# Fitting a minibinder to a Solibacillus bacillibactin transport regulator

How can one small protein cover a surface that mixes charged side chains, greasy patches and exposed backbone? Burying nonpolar groups is generally favorable, but polar groups that lose their water need new partners. This site on the bacillibactin transport regulator from Solibacillus, formed mainly by helices and a short loop, poses that problem for an 80-residue minibinder. All structures and binding effects described here are computed, and none is measured.

Target sequence: MNGLRNAELVDKVVILVEKYSVHGYCLALVEEIIADEYPNYNMIFQQQVGMPVNEYITKVRLHKAEGLLEDTEMDFKEISKMIGMNGYFEFTQLFKRFHGVTPVDYRNQLHKQG

Starting binder: SRRRLVEKLGEFFHENEERMDFNKDRVYYAFLETLKAGSMAVFYRIAERYAASDDPRDRELARLMREHKGFVEELLAALQ

In silico complex, binder last:
Amino acid sequence: MNGLRNAELVDKVVILVEKYSVHGYCLALVEEIIADEYPNYNMIFQQQVGMPVNEYITKVRLHKAEGLLEDTEMDFKEISKMIGMNGYFEFTQLFKRFHGVTPVDYRNQLHKQG
Amino acid sequence: SRRRLVEKLGEFFHENEERMDFNKDRVYYAFLETLKAGSMAVFYRIAERYAASDDPRDRELARLMREHKGFVEELLAALQ
């Protein structure tokens, strides 16, 4: 049953990403574990989830960054490292793309409101 | 199998991230390359290259690799 097999693939990738997303090696780890059984995994994942695996990893990382911005005073360079991004600039650009504001502006808005 | 060993590699780095600091990804990739080659000779070649570097971050990478050499040896033995 292709539907059950596709659901199994999605579950396996989601579990790995939830655990390893904060590590820069996450995509490589997913590929090494998944590609042998599911050679077309990225295409299937994109069809089922609506985005490729690398974008899903980015989405999960940025969700975790949101929590760190809300719950801590951790500086943004440290946050980028904690969520598996090696560049403060890359973190800032991707965060802005996903949230419409920079991490600096996001945190400043929280402080003004709080 | 290689899949199982890659899972063990991921578990190791996940559980030891604070000890790896800024080099953890580079150490992970060196160990992965060793596992894919199936050879401690590859491990030593990588470690010696970094140990000979003028960059102290590369020398720290070599130190971290050597510190965890036994873990890699155990993984390779499991392939035999």
């Amino acid at each position: 049953m292709n539907g059950l097999r596709n659901a199994e693939l999605v579950d396996k990738v989601v579990i790995l990403v939830e655990k390893y997303s904060v590590h820069g090696y996450c995509l490589a780890l997913v590929e090494e574990i998944i590609a042998d059984e599911y050679p077309n995994y990225n295409m299937i994942f994109q069809q089922q989830v609506g985005m490729p695996v690398n974008e899903y990893i980015t989405k999960v990382r940025l969700h975790k960054a949101e929590g760190l911005l809300e719950d801590t005073e951790m500086d943004f360079k440290e946050i980028s490292k904690m969520i598996g991004m090696n560049g403060y600039f890359e973190f800032t650009q991707l965060f802005k793309r996903f949230h419409g504001v920079t991490p600096v502006d996001y945190r400043n808005q929280l402080h003004k409101q709080g | 199998s290689r899949r199982r060993l890659v899972e063990k590699l991921g578990e190791f780095f996940h559980e030891n991230e604070e000890r790896m600091d800024f080099n953890k990804d580079r150490v992970y990739y060196a160990f992965l390359e060793t596992l894919k080659a199936g050879s401690m000779a590859v491990f030593y070649r990588i470690a010696e290259r970094y140990a000979a570097s003028d960059d102290p971050r590369d020398r720290e990478l070599a130190r971290l690799m050597r510190e965890h050499k036994g873990f890699v040896e155990e993984l390779l033995a499991a392939l035999q």

Every swap is in the binder, and target residues are identified as such. Each mutant is built from and compared with the parent sequence, meaning the best design up to that point.

## The binder's loop and the target's histidine

What does p.Phe22Asp do in the loop between the binder's first two helices?

The modelled interaction stays about the same. Phe22 has no consistent partner, whereas Asp22 forms a salt bridge with target Lys81. An exposed ion pair may gain little over leaving both charges in water. The parent sequence keeps Phe22.

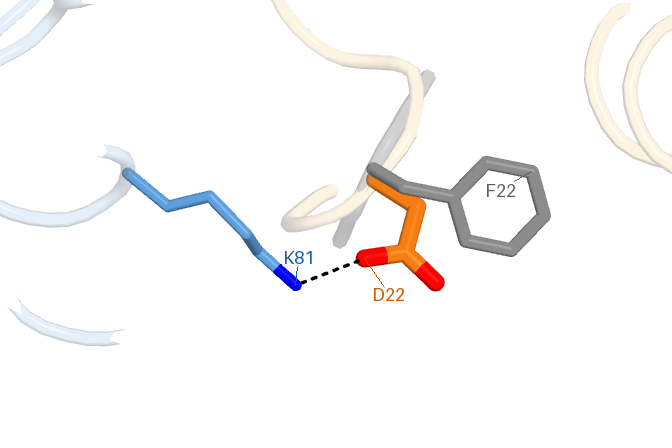
The p.Phe22Asp swap beside target Lys81, with the old side chain gray, the new one orange and the target residue blue. Only one of the repeated predictions is pictured each time, with dashes for its possible hydrogen bonds; the text goes by what most predictions agree on, which may be fewer bonds.

How does p.His14Trp fare on helix 1?

It is far inferior by the score and is dropped. His14 rests against target Tyr20 and hydrogen-bonds to target His23, but the mutant cannot be placed reliably on the target. Tryptophan is probably too bulky here, and its ring nitrogen may be poorly positioned for that bond.

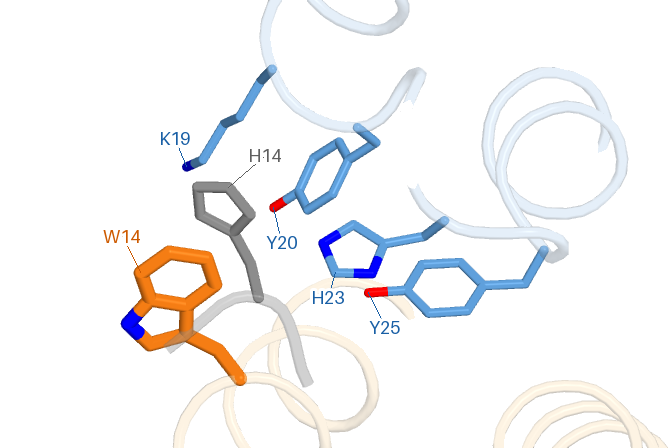
The p.His14Trp swap among target Lys19, Tyr20, His23 and Tyr25.

## The target's charged side chains and their neighbors

What follows from p.Leu32His on helix 2?

This swap is expected to reduce affinity sharply, so leucine stays. Binder Leu32 lies against target Glu32, while the histidine mutant has no dependable binding geometry. Leucine may be covering the glutamate's hydrocarbon stem, a job less suited to a flat, polar ring.

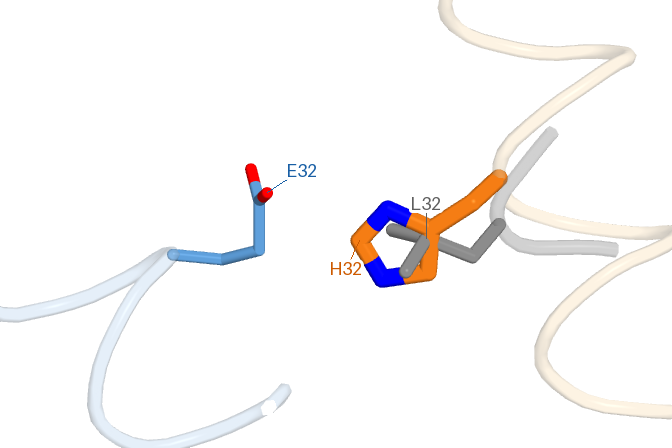
The p.Leu32His mutant overlaid on the parent pose, near target Glu32.

How does the interface respond to p.Glu11Met?

The modelled interaction gets much weaker, and the swap is discarded. From helix 1, Glu11 makes a salt bridge with target Lys19 and a backbone hydrogen bond with target Tyr20. The mutant's placement is uncertain, plausibly because neutral methionine cannot pair with the lysine's charge.

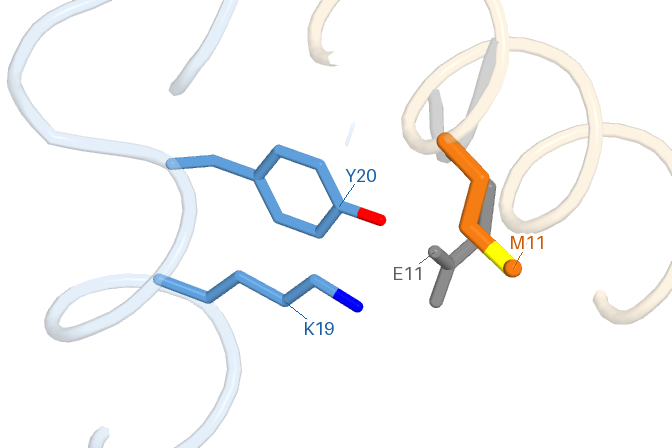
The p.Glu11Met mutant on the parent pose, with target Lys19 and Tyr20.

And p.Arg3Met/p.Glu7Thr, near the start of helix 1?

By the score, this mutant is far inferior and goes no further. Arg3 and Glu7 both lean on target Ile33, but with the swaps no convincing complex emerges. Threonine's shorter reach and lower helix propensity could matter, although the effects of the two swaps cannot be separated.

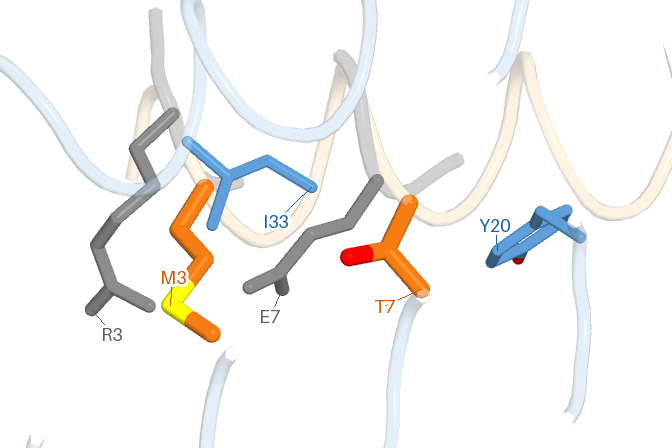
The p.Arg3Met/p.Glu7Thr mutant on the parent pose, beside target Tyr20 and Ile33.

What happens when p.Glu11Arg/p.Tyr29Ser alters both helices?

The pair is expected to reduce affinity greatly, and neither swap is kept. In the parent sequence, Glu11 pairs with target Lys19 and Tyr29 contacts target Tyr25; the mutant's contacts are unresolved. Arginine may repel the lysine, consistent with the methionine result, while serine gives up an aromatic surface. Either could contribute.

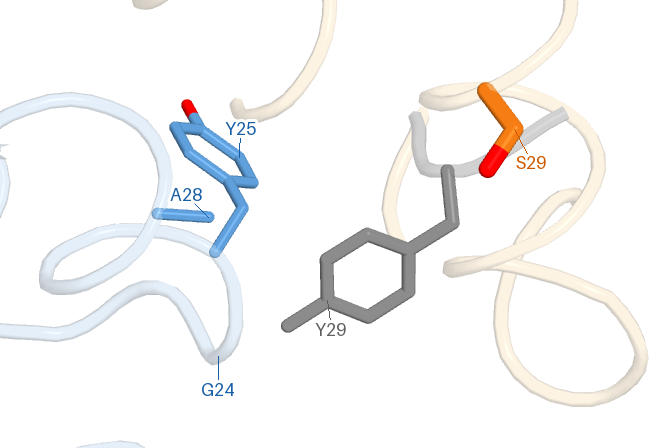
The p.Tyr29Ser swap with target Gly24, Tyr25 and Ala28.

## The binding face of helix 2

What does removing a hydroxyl with p.Tyr28Phe do?

The modelled interaction gets stronger, and this mutant becomes the parent sequence. Tyr28 touches target Tyr25, and Phe28 keeps that contact while also reaching target Leu29. A wholly nonpolar ring probably settles more easily beside leucine, with no hydroxyl to strip of water.

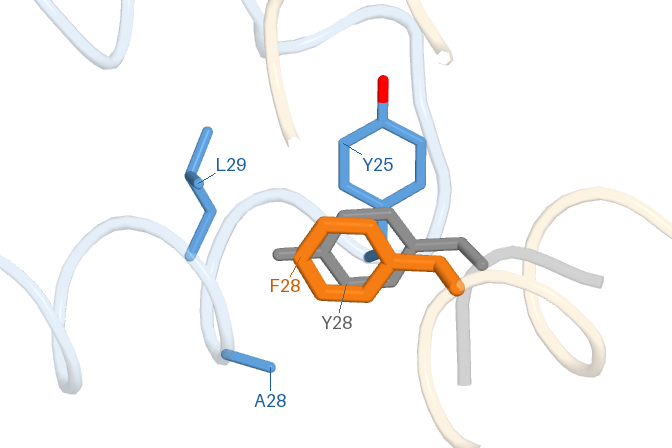
The p.Tyr28Phe swap facing target Tyr25, Ala28 and Leu29.

How does an aliphatic side chain compare, in p.Phe28Ile?

It is far inferior by the score, so Phe28 remains. Where phenylalanine spans target Tyr25 and Leu29, isoleucine yields no trustworthy arrangement. Hydrophobicity alone appears insufficient, since a shorter side chain that branches near the backbone lacks the ring's reach and flat face.

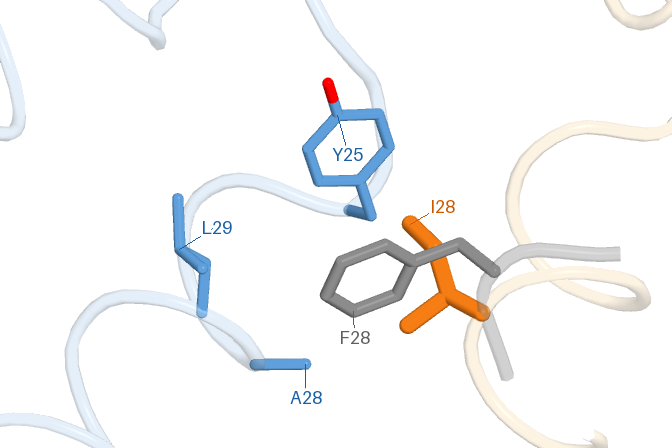
The p.Phe28Ile mutant on the parent pose, with target Tyr25, Ala28 and Leu29.

What about an amide at the same position, p.Phe28Gln?

The modelled interaction becomes much weaker, and the parent sequence stands. The ring that meets target Tyr25 and Leu29 is gone, and the binder's position becomes unclear. Flexible, polar glutamine is presumably a poor cover for this patch.

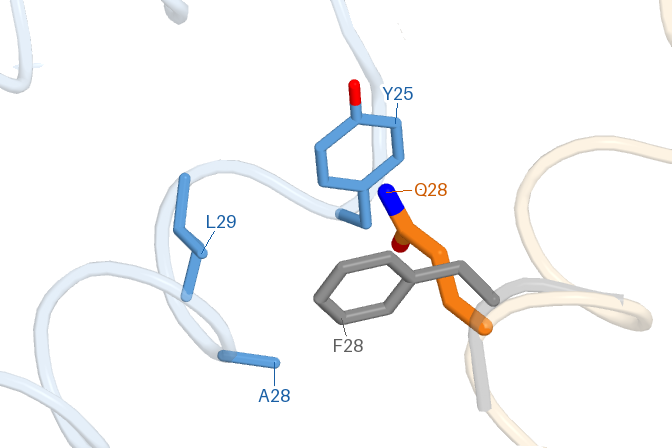
The p.Phe28Gln mutant on the parent pose, near target Tyr25, Ala28 and Leu29.

What comes of exchanging positive side chains with p.Lys36Arg?

Predicted affinity is essentially unchanged, and Lys36 is retained. Lysine both lies along target Glu32 and forms a salt bridge with it; arginine preserves the bridge alone. The shared charge seems to matter more than the shape carrying it.

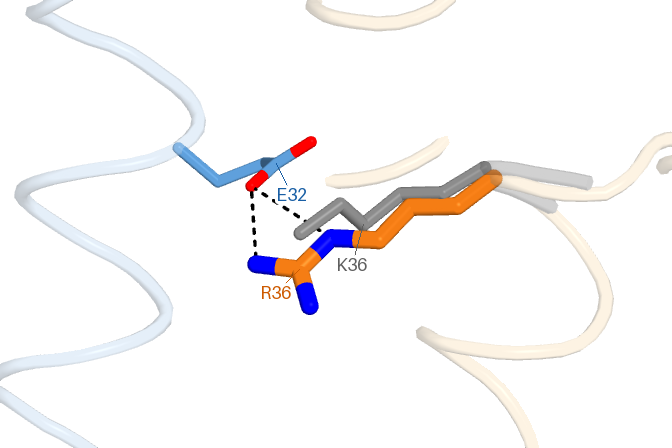
The p.Lys36Arg swap opposite target Glu32.

## The binding face of helix 1

Where does p.Arg3Val/p.Phe13Tyr rank?

It is far inferior by the score and is set aside. Arg3 contacts target Ile33 and Phe13 contacts target Tyr25, but the mutant has no well-defined fit. Valine is a modest helix former, and tyrosine may push a hydroxyl into a tight space. Neither swap can be blamed individually.

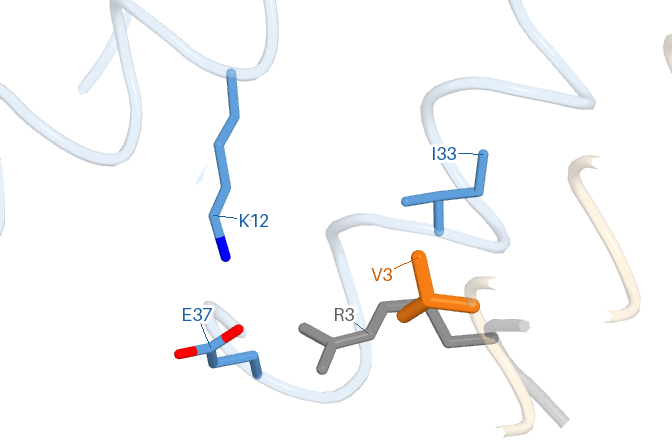
The p.Arg3Val swap on the parent pose, with target Lys12, Ile33 and Glu37.

What is the effect of p.Phe13Val?

It is expected to enhance affinity greatly, and Val13 joins Phe28 in the parent sequence. Like phenylalanine, valine touches target Tyr25. Elsewhere, binder Gly10 gains a backbone hydrogen bond to that tyrosine, and binder Lys24 now nestles against target His23. The smaller side chain may let the binder seat more closely, so that its neighbors make better contact.

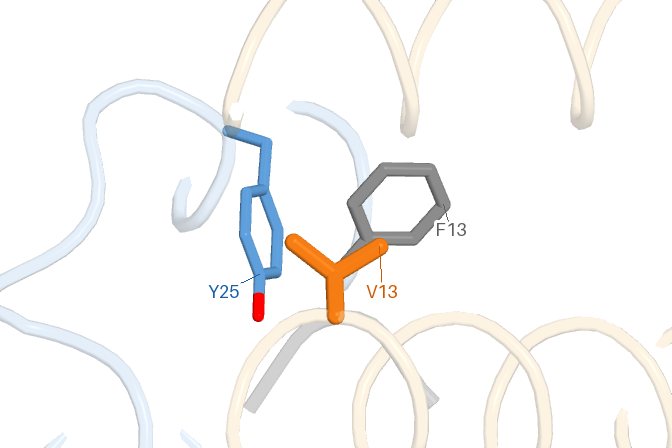
The p.Phe13Val swap beside target Tyr25.

How does p.Arg2Lys play out at the tip of the helix?

The two designs are about level by the score, so Arg2 stays. Arginine only grazes target Glu32, whereas lysine forms a salt bridge with it. That pairing may add little because binder Lys36 already engages the same glutamate.

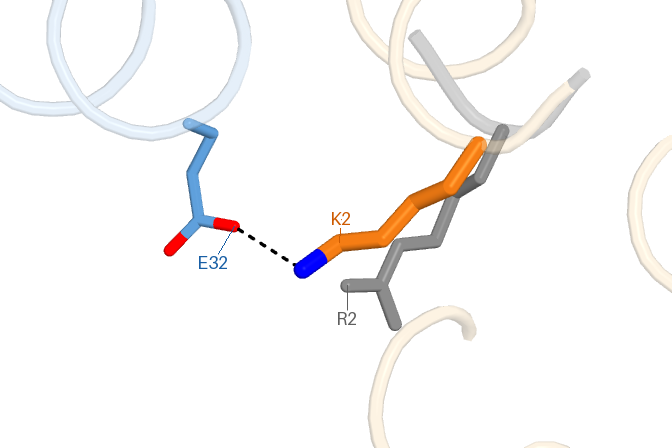
The p.Arg2Lys swap near target Glu32.

## The target's loop backbone and the interface rim

What does p.Tyr29Phe change on helix 2?

The modelled interaction holds roughly steady, and the parent sequence keeps Tyr29. Tyrosine hydrogen-bonds to the backbone of target Gly24 and rests on target Tyr25. Phenylalanine loses the bond, keeps the ring contact and adds one with target Ala28, so the loss and gain may cancel.

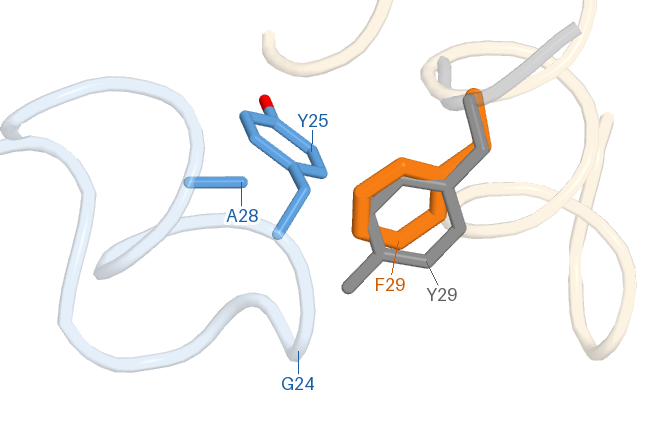
The p.Tyr29Phe swap with target Gly24, Tyr25 and Ala28.

One helical turn away, what results from p.Asp25Arg?

This mutant is expected to have greatly reduced affinity and is not carried forward. Asp25 sits against target Gly24 and hydrogen-bonds to the backbone of target Gly24 and Tyr25. With arginine, no reliable bound arrangement is found. A carboxylate can accept hydrogen bonds from backbone NH groups, and a long, positive donor is unlikely to replace it.

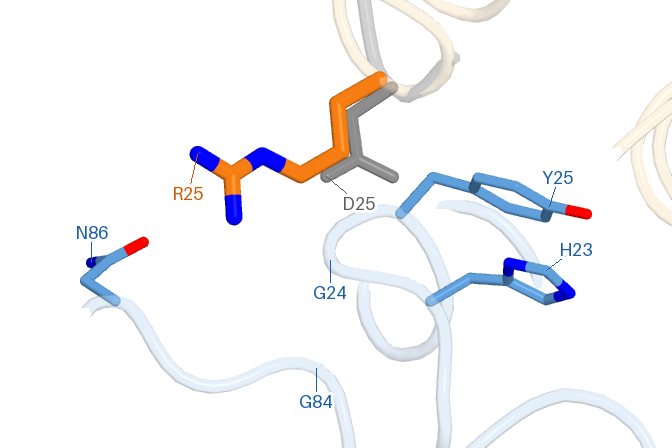
The p.Asp25Arg mutant on the parent pose, among target His23, Gly24, Tyr25, Gly84 and Asn86.

How does p.Arg3Ala/p.Phe22Asp compare, with swaps in helix 1 and the loop?

It is superior by the score, and both swaps enter the parent sequence. Ala3 keeps the contact with target Ile33 but gives up arginine's salt bridge to target Asp36. Asp22 pairs with target Lys81 where Phe22 has no lasting contact, and binder Val6 now reaches target Leu29. Asp22 alone makes little difference in the starting design, which hints that small, helix-favoring alanine helps. The parent sequence has since changed, however, so the credit stays with the pair.

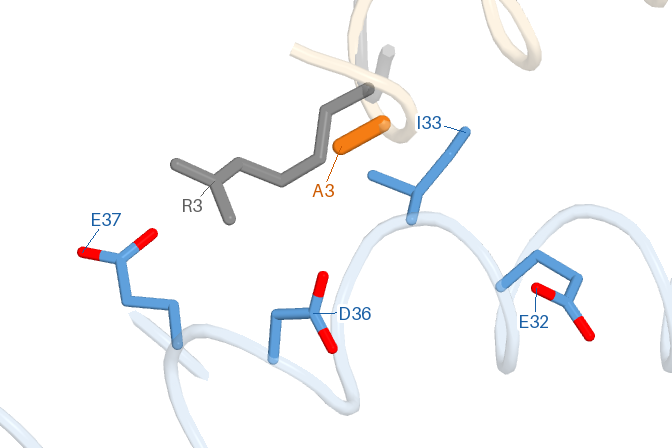
The p.Arg3Ala swap near target Glu32, Ile33, Asp36 and Glu37.

What does the small polar side chain of p.Asp25Thr do?

The modelled interaction gets far weaker, so Asp25 is kept. Thr25 makes no persistent contact, forfeiting aspartate's bonds to the backbone of target Gly24 and Tyr25. Binder Tyr29 also loses its bond to target Gly24 and its contact with target Tyr25, touching target Ala28 instead. Aspartate thus appears to hold this part of helix 2 in position.

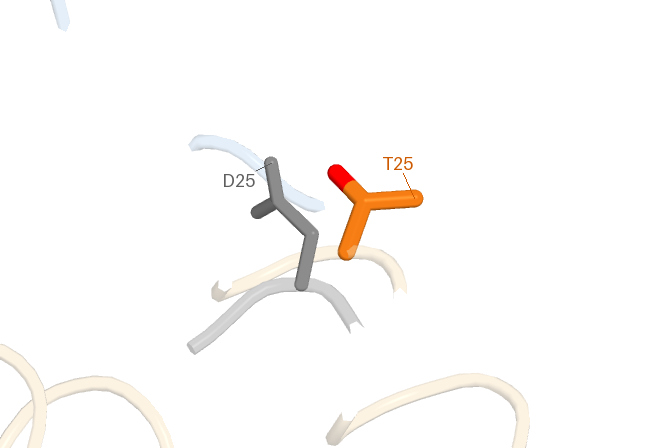
The p.Asp25Thr swap, with the parent binder overlaid on the mutant's pose.

What is the outcome of p.Asp25Glu/p.Phe28Leu?

Together these swaps are expected to reduce affinity steeply, and neither is adopted. Asp25 grips the target's loop backbone and Phe28 covers target Tyr25 and Leu29, whereas the mutant cannot be positioned with any certainty. Glutamate keeps the charge but may overreach, and leucine stays nonpolar but lacks a ring. Both ideas fit the other mutants at these positions, though neither is isolated here.

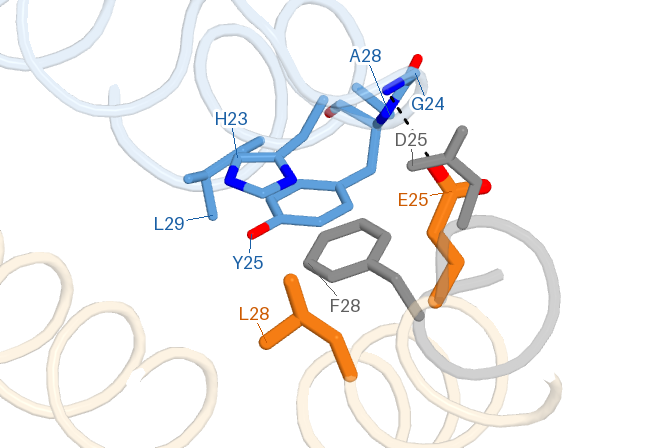
The p.Asp25Glu/p.Phe28Leu swaps with target His23, Gly24, Tyr25, Ala28 and Leu29.

## The whole interface

The best design in the series carries p.Arg3Ala/p.Phe13Val/p.Phe22Asp/p.Tyr28Phe and is far superior to the starting binder by the score.

Its sequence: SRARLVEKLGEFVHENEERMDDNKDRVFYAFLETLKAGSMAVFYRIAERYAASDDPRDRELARLMREHKGFVEELLAALQ

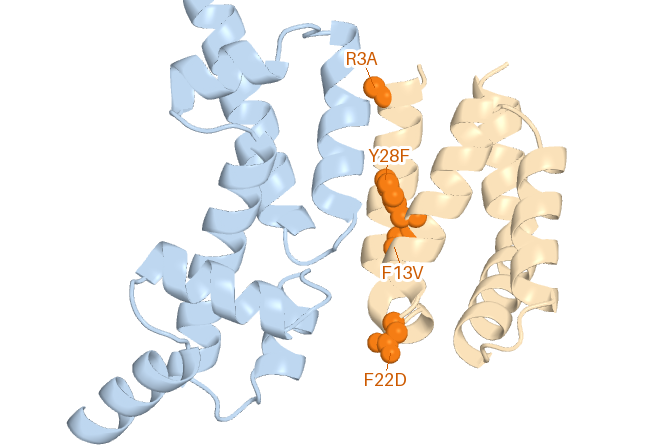
The final complex, with the target pale blue, the binder pale orange and side chains that differ from the start as orange spheres.

What does this target want from a binder?

The predictions favor a close fit around target His23, Gly24 and Tyr25. On the binder, that means aspartate at 25 to bond with the backbone, phenylalanine at 28 to span target Tyr25 and Leu29, and compact valine at 13. His14 supplies a modest ring that can hydrogen-bond, Gly10 contributes its backbone, and position 29 accepts tyrosine or phenylalanine.

Around that center, they favor acidic Glu11 opposite target Lys19, nonpolar Leu32 against target Glu32, and Ala3 together with Asp22. Lysine and arginine serve about equally at binder positions 2 and 36, and an extra salt bridge at the rim does little by itself for predicted affinity.

The predictions argue against tryptophan at binder position 14, histidine at 32, and losing the acid at 11, the aspartate at 25 or the ring at 28. Near the target's loop, side-chain length and shape appear to count as much as charge or hydrophobicity.